Biochemist: What surface does this minibinder cover?

Structural biologist: A stretch of β-sheet, its loops and an adjoining helix on a HicB family protein from the Parcubacteria group. The structures are computed, and every verdict on binding is a prediction drawn from the modeled interface.

Biochemist: The target sequence is MLKYRCMYTAVYKKVRGGYVAWLEEISGVNTQGKNKREAEENLRDALREFTLARRMLTRREARGNRTVTRERLVISR

The starting binder is QELKNLSDEELEAYKEAIEQLIKNGEVEEAFELLSALSNYATRKWAENGDDASYREIAKIIRELFKKIVEKLKQ

Co-folded model of the target and the binder:
């Protein structure tokens, strides 16, 4: 059902000059590449940047706020 | 919910608005607007296929995400 090592679904669309790519599950993670492999590499980089920014924003909100709890959620089979 | 048919002037205005939000410390708002702009640019590229400006837009979007990260480090 869910992929235990991959949490996201990458979508690739062929366009003139290469591919555009995005994640189905996360709005805002988009990229492009000359071929599918490059688009995938760029998508992984974009996800890393997006996730870093989101995590930092959440930590900023939680800083010094004892009513906010952060816990890792593990999706299992 | 969706940005539609932005001109070059409107795209520049969005870039400037996001930069101003970051400068003002409104990074959460900047992040959400940038995410919407990113989705718009991807949809436009996917629909049109030969919009030569998409690479430049994608580069600007990546730079703005980095600016948000840098602001959050302050």
């Amino acid at each position: 059902m869910l992929k235990y090592r991959c949490m996201y679904t990458a979508v690739y669309k062929k366009v003139r000059g290469g591919y555009v790519a995005w994640l189905e599950e996360i709005s805002g993670v988009n990229t492009q590449g000359k071929n599918k492999r490059e688009a995938e590499e760029n998508l992984r980089d974009a996800l890393r940047e997006f996730t870093l920014a989101r995590r930092m924003l959440t930590r900023r909100e939680a800083r010094g706020n004892r009513t906010v709890t952060r816990e890792r959620l593990v999706i299992s089979r | 919910q969706e940005l539609k048919n932005l001109s070059d002037e409107e795209l520049e205005a969005y870039k400037e608005a996001i930069e101003q939000l970051i400068k003002n410390g409104e990074v959460e708002e900047a992040f959400e607007l940038l995410s919407a702009l990113s989705n718009y640019a991807t949809r436009k590229w996917a629909e049109n296929g030969d919009d030569a400006s998409y690479r430049e837009i994608a580069k600007i979007i990546r730079e703005l995400f980095k600016k948000i990260v840098e602001k959050l480090k302050q």

Each step alters the parent, the best binder so far. What does D51->A do?

Structural biologist: D51, in the binder's third helix, has no lasting target contact. With alanine, the design is expected to be a stronger binder and becomes the parent. A51 rests against target G17 and forms a backbone hydrogen bond with R16, so a small side chain probably lets that loop approach.

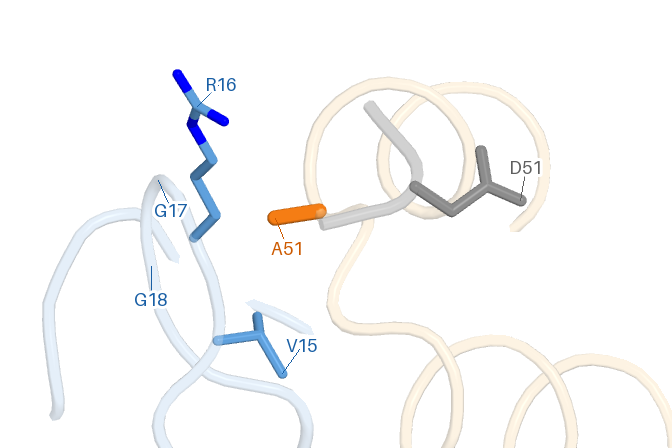
D51->A near target R16 and G17, with the old binder overlaid on the new pose, the old side chain gray, the new one orange and target residues blue. Only one of the repeated predictions is pictured each time, with dashes for its possible hydrogen bonds; a bond that most other predictions lack is treated as absent in the text.

Biochemist: And R62->Q, in the same helix?

Structural biologist: R62 makes a salt bridge with target E49. The swap is expected to give a stronger binder, and it stays. Q62 only grazes target D45, A46 and E49, while binder T42 gains contact with target V20. Perhaps the shorter side chain lets the helices settle better.

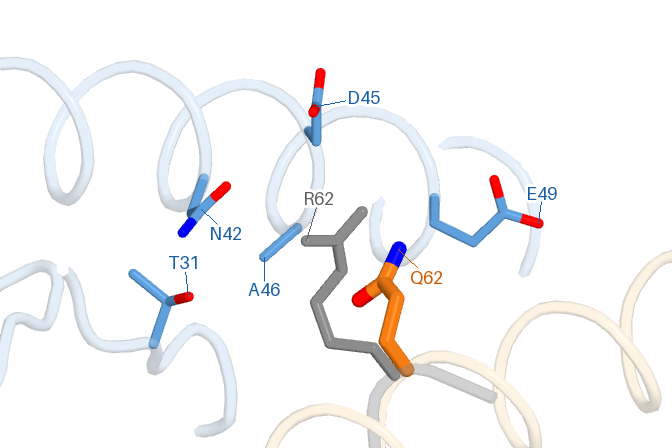
R62->Q beside target D45, A46 and E49.

Biochemist: What about S38->V/A46->Y, in the second helix?

Structural biologist: S38 hydrogen-bonds to target N30; A46 touches target W22 and bonds to K13 through its backbone. A much weaker binder is expected, so the parent stands. No reliable pose emerges. Losing the hydroxyl or crowding the sheet could be responsible.

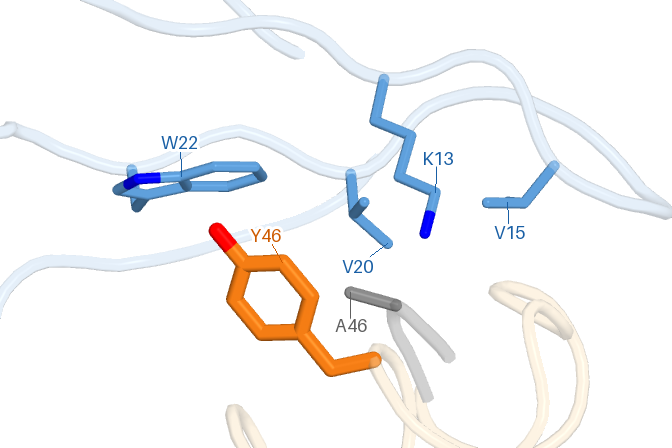
A46->Y with target K13, V15, V20 and W22.

Biochemist: Y54->Q/K73->Y?

Structural biologist: In the third helix, Y54 lies against target V20 and Q32, and K73 brushes M56. This design is expected to be a weaker binder and is dropped. Y73 meets target M56, but Q54 loses its hold on the sheet, and binder R55 loses a hydrogen bond to target Q32. The missing ring is a plausible cause, though the swaps come together.

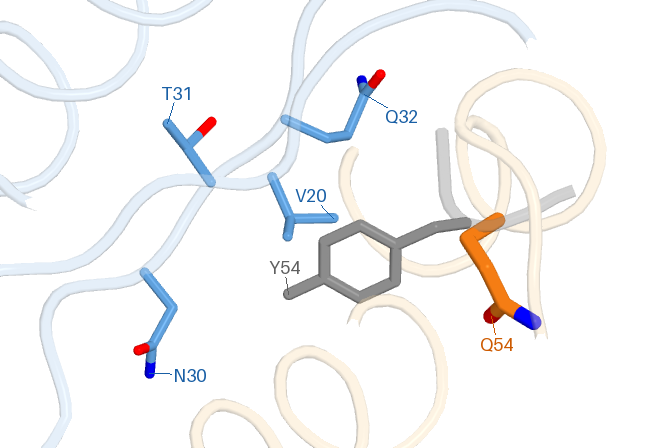
Y54->Q facing target V20, N30, T31 and Q32.

Biochemist: How about A46->V alone?

Structural biologist: A46 still has its contacts with target K13 and W22. Expected binding is about the same, so alanine stays. Valine touches target K13, V20 and W22, but binder T42 loses the latter two, which may cancel any gain.

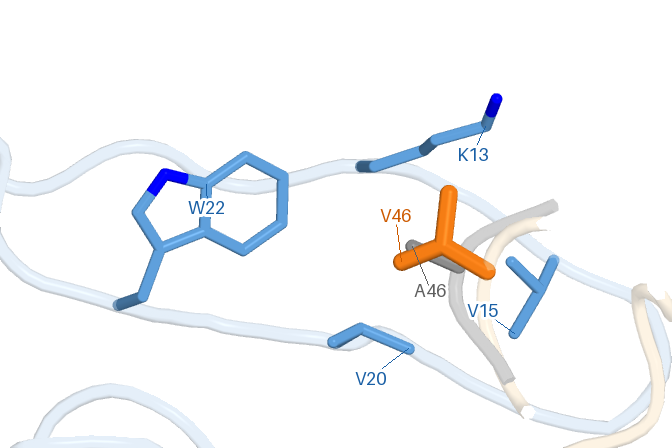
A46->V among target K13, V15, V20 and W22.

Biochemist: What happens with Q62->E?

Structural biologist: Q62 sits lightly against target D45, A46 and E49. Glutamate is expected to make a weaker binder, and is rejected. E62 keeps no steady contact, and binder A51 loses its bond to target R16. The nearby target acids probably repel the new charge.

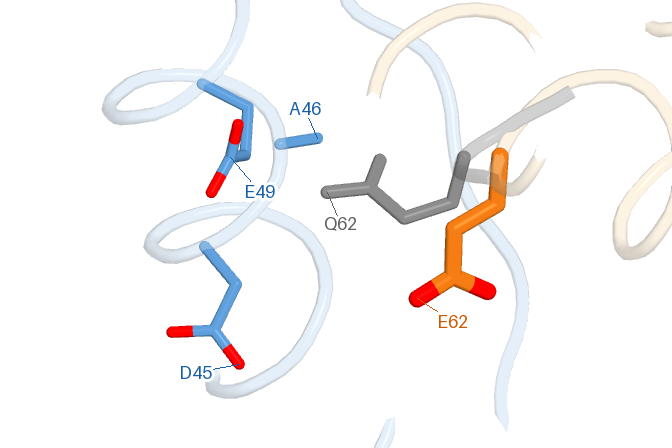
Q62->E near target D45, A46 and E49.

Biochemist: And A13->G/E28->K?

Structural biologist: A13, in the first helix, is clear of the target; E28, in the second, lies near the like charge of target E61. The pair is expected to yield a stronger binder and becomes the parent. K28 forms a salt bridge with E61, while G13 touches no target residue. Turning repulsion into attraction is the likely reason, although neither swap is isolated.

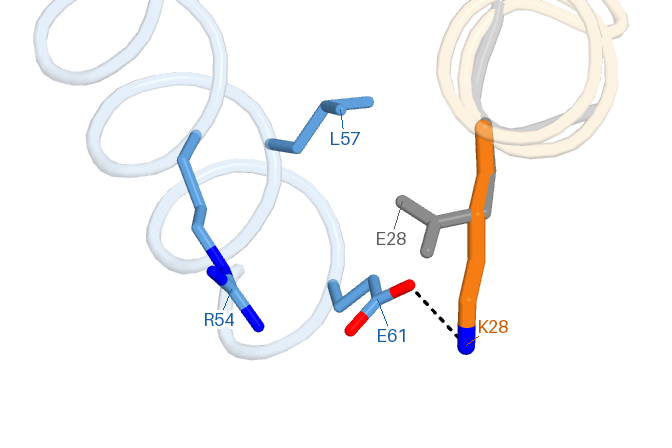
E28->K with target R54, L57 and E61.

Biochemist: What does K15->L do?

Structural biologist: K15, also in the first helix, has no steady target contact. The leucine version is expected to be a stronger binder and is carried forward. L15 makes no contact either, but binder G49 and R55 gain hydrogen bonds to the backbone of target R16 and G17, respectively. Any effect seems indirect.

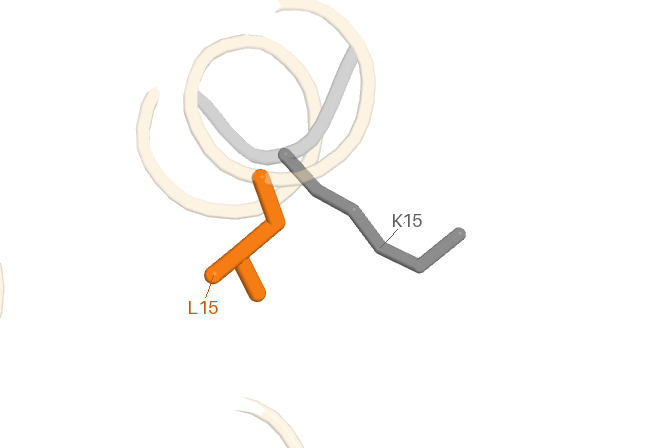
K15->L, with no target residue close enough to draw.

Biochemist: R55->I?

Structural biologist: R55, in the third helix, hydrogen-bonds to target Q32 and the G17 backbone, and lies along Q32 and K34. We expect a far weaker binder and keep arginine. Isoleucine merely skims Q32, apparently lacking the reach and hydrogen-bond donors to link loop and strand.

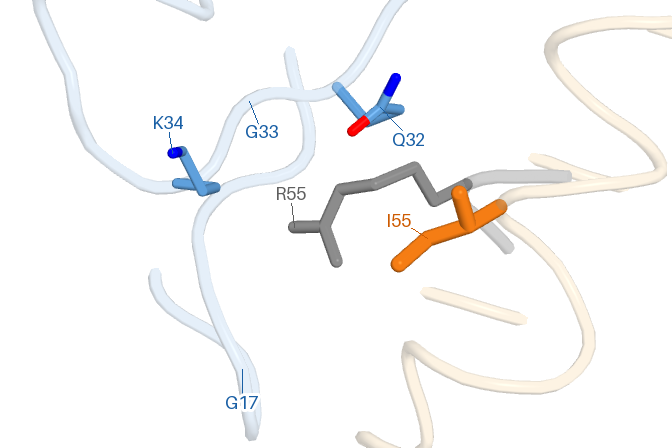
R55->I beside target G17, Q32, G33 and K34.

Biochemist: What about S35->T/W45->Y, in the second helix?

Structural biologist: S35 grazes target G28 and F50, and W45 grazes V15 and V20. Together the swaps are expected to make a stronger binder, the new parent. T35 now meets target F50, Y45 brushes V20, and binder D50 gains a salt bridge with target R16. Threonine's methyl may fill a gap, but the credit cannot be divided.

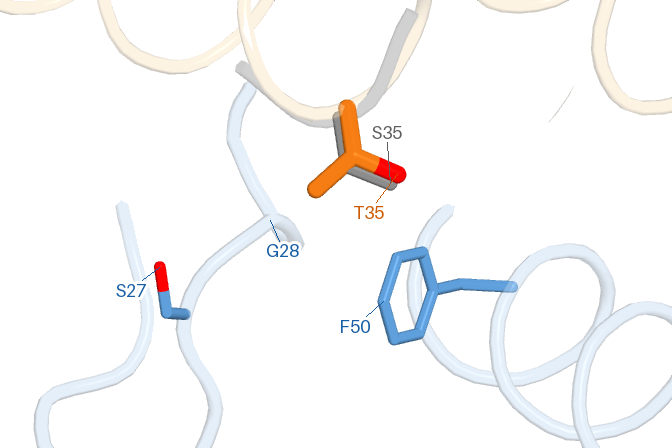
S35->T near target S27, G28 and F50.

Biochemist: And F65->I/L72->V?

Structural biologist: Both face the target helix, F65 contacting F50 and L72 covering M56, L57 and R60. The result is expected to be a weaker binder and is set aside. I65 touches target E49 instead of F50, and V72 no longer reaches R60. Smaller side chains may leave this surface underfilled.

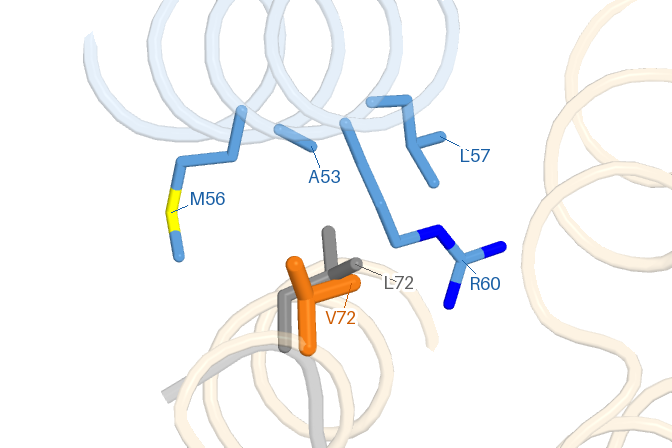
L72->V opposite target A53, M56, L57 and R60.

Biochemist: V27->I?

Structural biologist: V27, early in the second helix, now only skims target L57 and R60. Little change in binding is expected, and the parent stands. Isoleucine reaches L57, but that peripheral contact seems to add little.

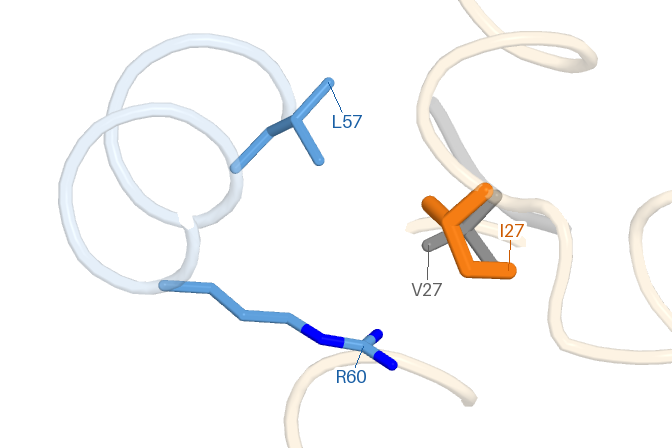
V27->I beside target L57 and R60.

Biochemist: How does Y54->T/V69->H fare?

Structural biologist: Y54 covers target V20, T31 and Q32; V69 nestles against L52 and A53. This is expected to be a much weaker binder, so neither swap stays. T54 retains only a glancing contact with Q32. H69 hydrogen-bonds to target E49 but leaves A53. Lost packing at either site could explain it.

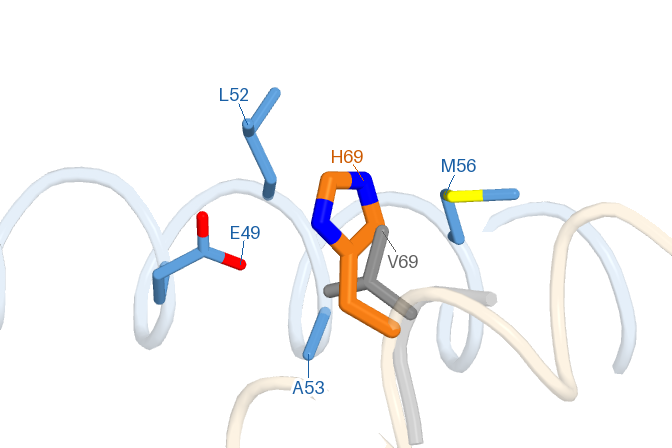
V69->H with target E49, L52, A53 and M56.

Biochemist: And F31->Y/V69->L?

Structural biologist: F31, in the second helix, sits among target F50, A53, R54 and L57, with V69 against L52 and A53. Again a far weaker binder is expected, and the parent remains. Both new residues keep those partners, but binder T35 and F65 lose target F50. Extra bulk at either position may pry the helices apart.

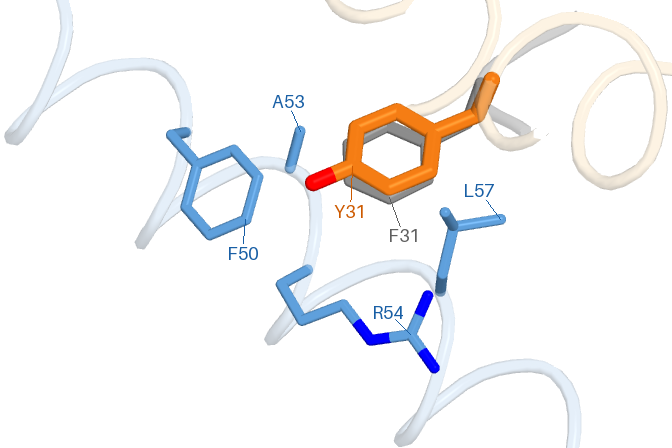
F31->Y among target F50, A53, R54 and L57.

Biochemist: What about Y54->F?

Structural biologist: Y54 spans target V20, T31 and Q32. The design is expected to be neither a stronger nor a weaker binder, so tyrosine stays. Phenylalanine keeps the same partners, suggesting that the ring matters more than the hydroxyl.

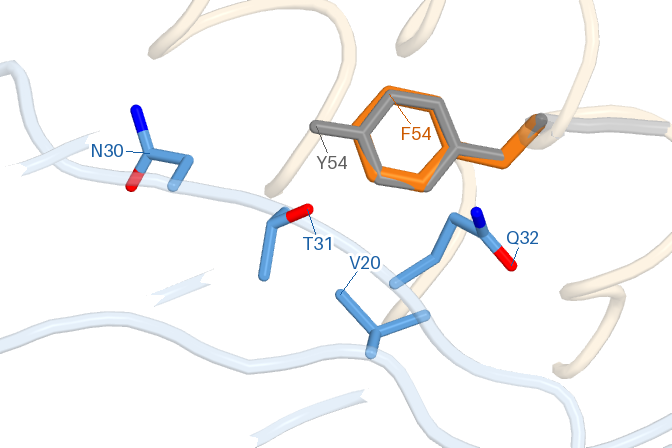
Y54->F over target V20, N30, T31 and Q32.

Biochemist: F65->Y?

Structural biologist: F65 leans on target F50. Expected binding hardly moves, and the parent is retained. Tyrosine keeps F50 and adds target E49, so there appears to be room for a hydroxyl, without benefit.

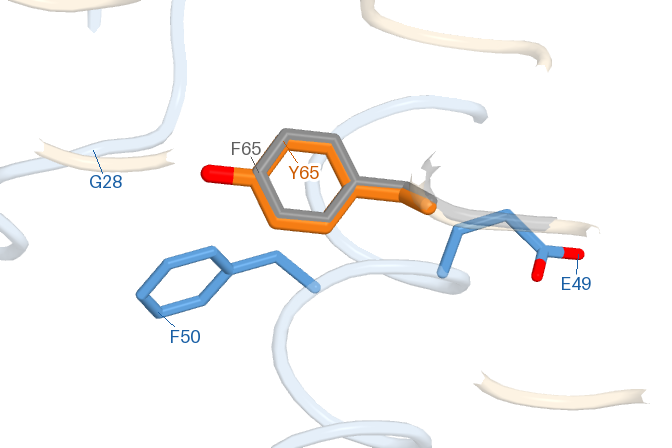
F65->Y near target G28, E49 and F50.

Biochemist: And A46->Q/F65->V?

Structural biologist: A46 touches target V20 and bonds to K13 through its backbone, while F65 meets F50. The combination is expected to be a weaker binder and is discarded. Q46 shifts to target W22, V65 trades F50 for E49, and binder N39 loses hydrogen bonds to target G28 and N30. Losing the ring at 65 may hurt, as with isoleucine, but both cases involve another swap.

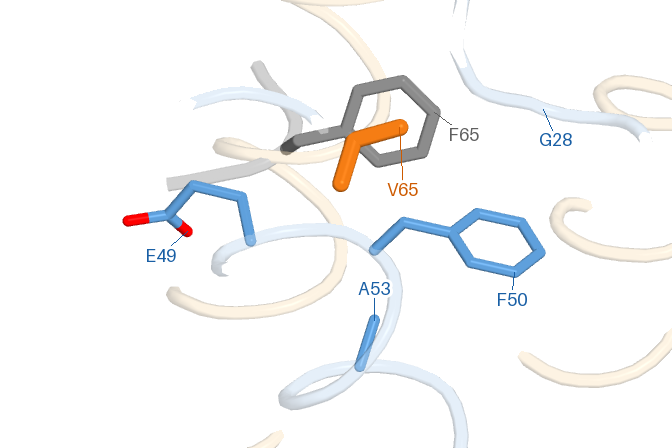
F65->V with target G28, E49, F50 and A53.

Biochemist: What does G25->R do?

Structural biologist: G25, in a binder loop, has only fleeting contact with target R60. A comparable binder is expected, so glycine stays. Arginine finds no lasting partner, and binder D50 loses its salt bridge with target R16, seemingly at little cost.

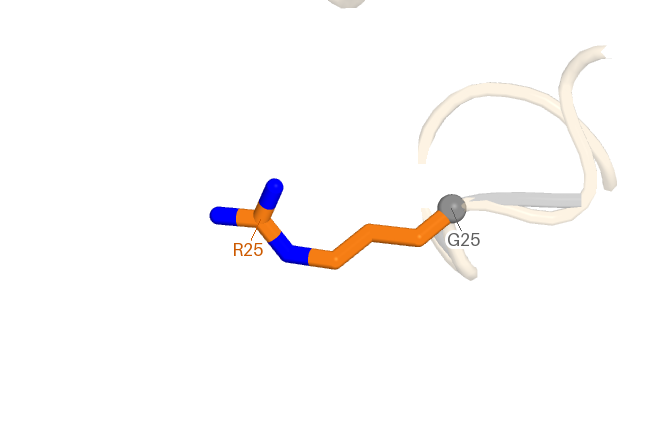
G25->R, with no target residue within drawing range.

Biochemist: Which design comes out best?

Structural biologist: The one carrying A13->G/K15->L/E28->K/S35->T/W45->Y/D51->A/R62->Q. It has a confidently modeled interface and is expected to be a far stronger binder than the start.

Its sequence is QELKNLSDEELEGYLEAIEQLIKNGEVKEAFELLTALSNYATRKYAENGDAASYREIAKIIQELFKKIVEKLKQ

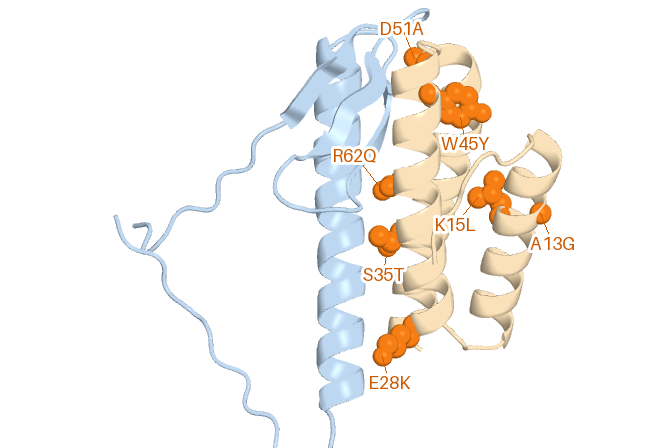
The whole final complex, with the target pale blue, the binder pale orange and side chains that differ from the start as orange spheres.

Biochemist: So what does this target want?

Structural biologist: Along its helix, the predictions favor closely fitted nonpolar side chains: binder F31, V69, L72 and an aromatic at 65, covering target F50, L52, A53, M56 and L57, with T35 alongside. They also favor binder lysine 28 opposite target E61, and neutral glutamine 62 near target D45 and E49.

On the sheet and loops, they favor an aromatic at binder 54 over target V20, arginine 55 linking target G17 and Q32, and a small residue at 51 beside target R16. Binder S38 and N39 supply hydrogen bonds around target N30, and binder 46 suits alanine or valine.

They disfavor acids facing the target's acidic helix residues and a short hydrophobe at binder 55. Paired swaps also caution, less conclusively, against removing the rings at binder 54 or 65 and adding bulk at 31 or 69.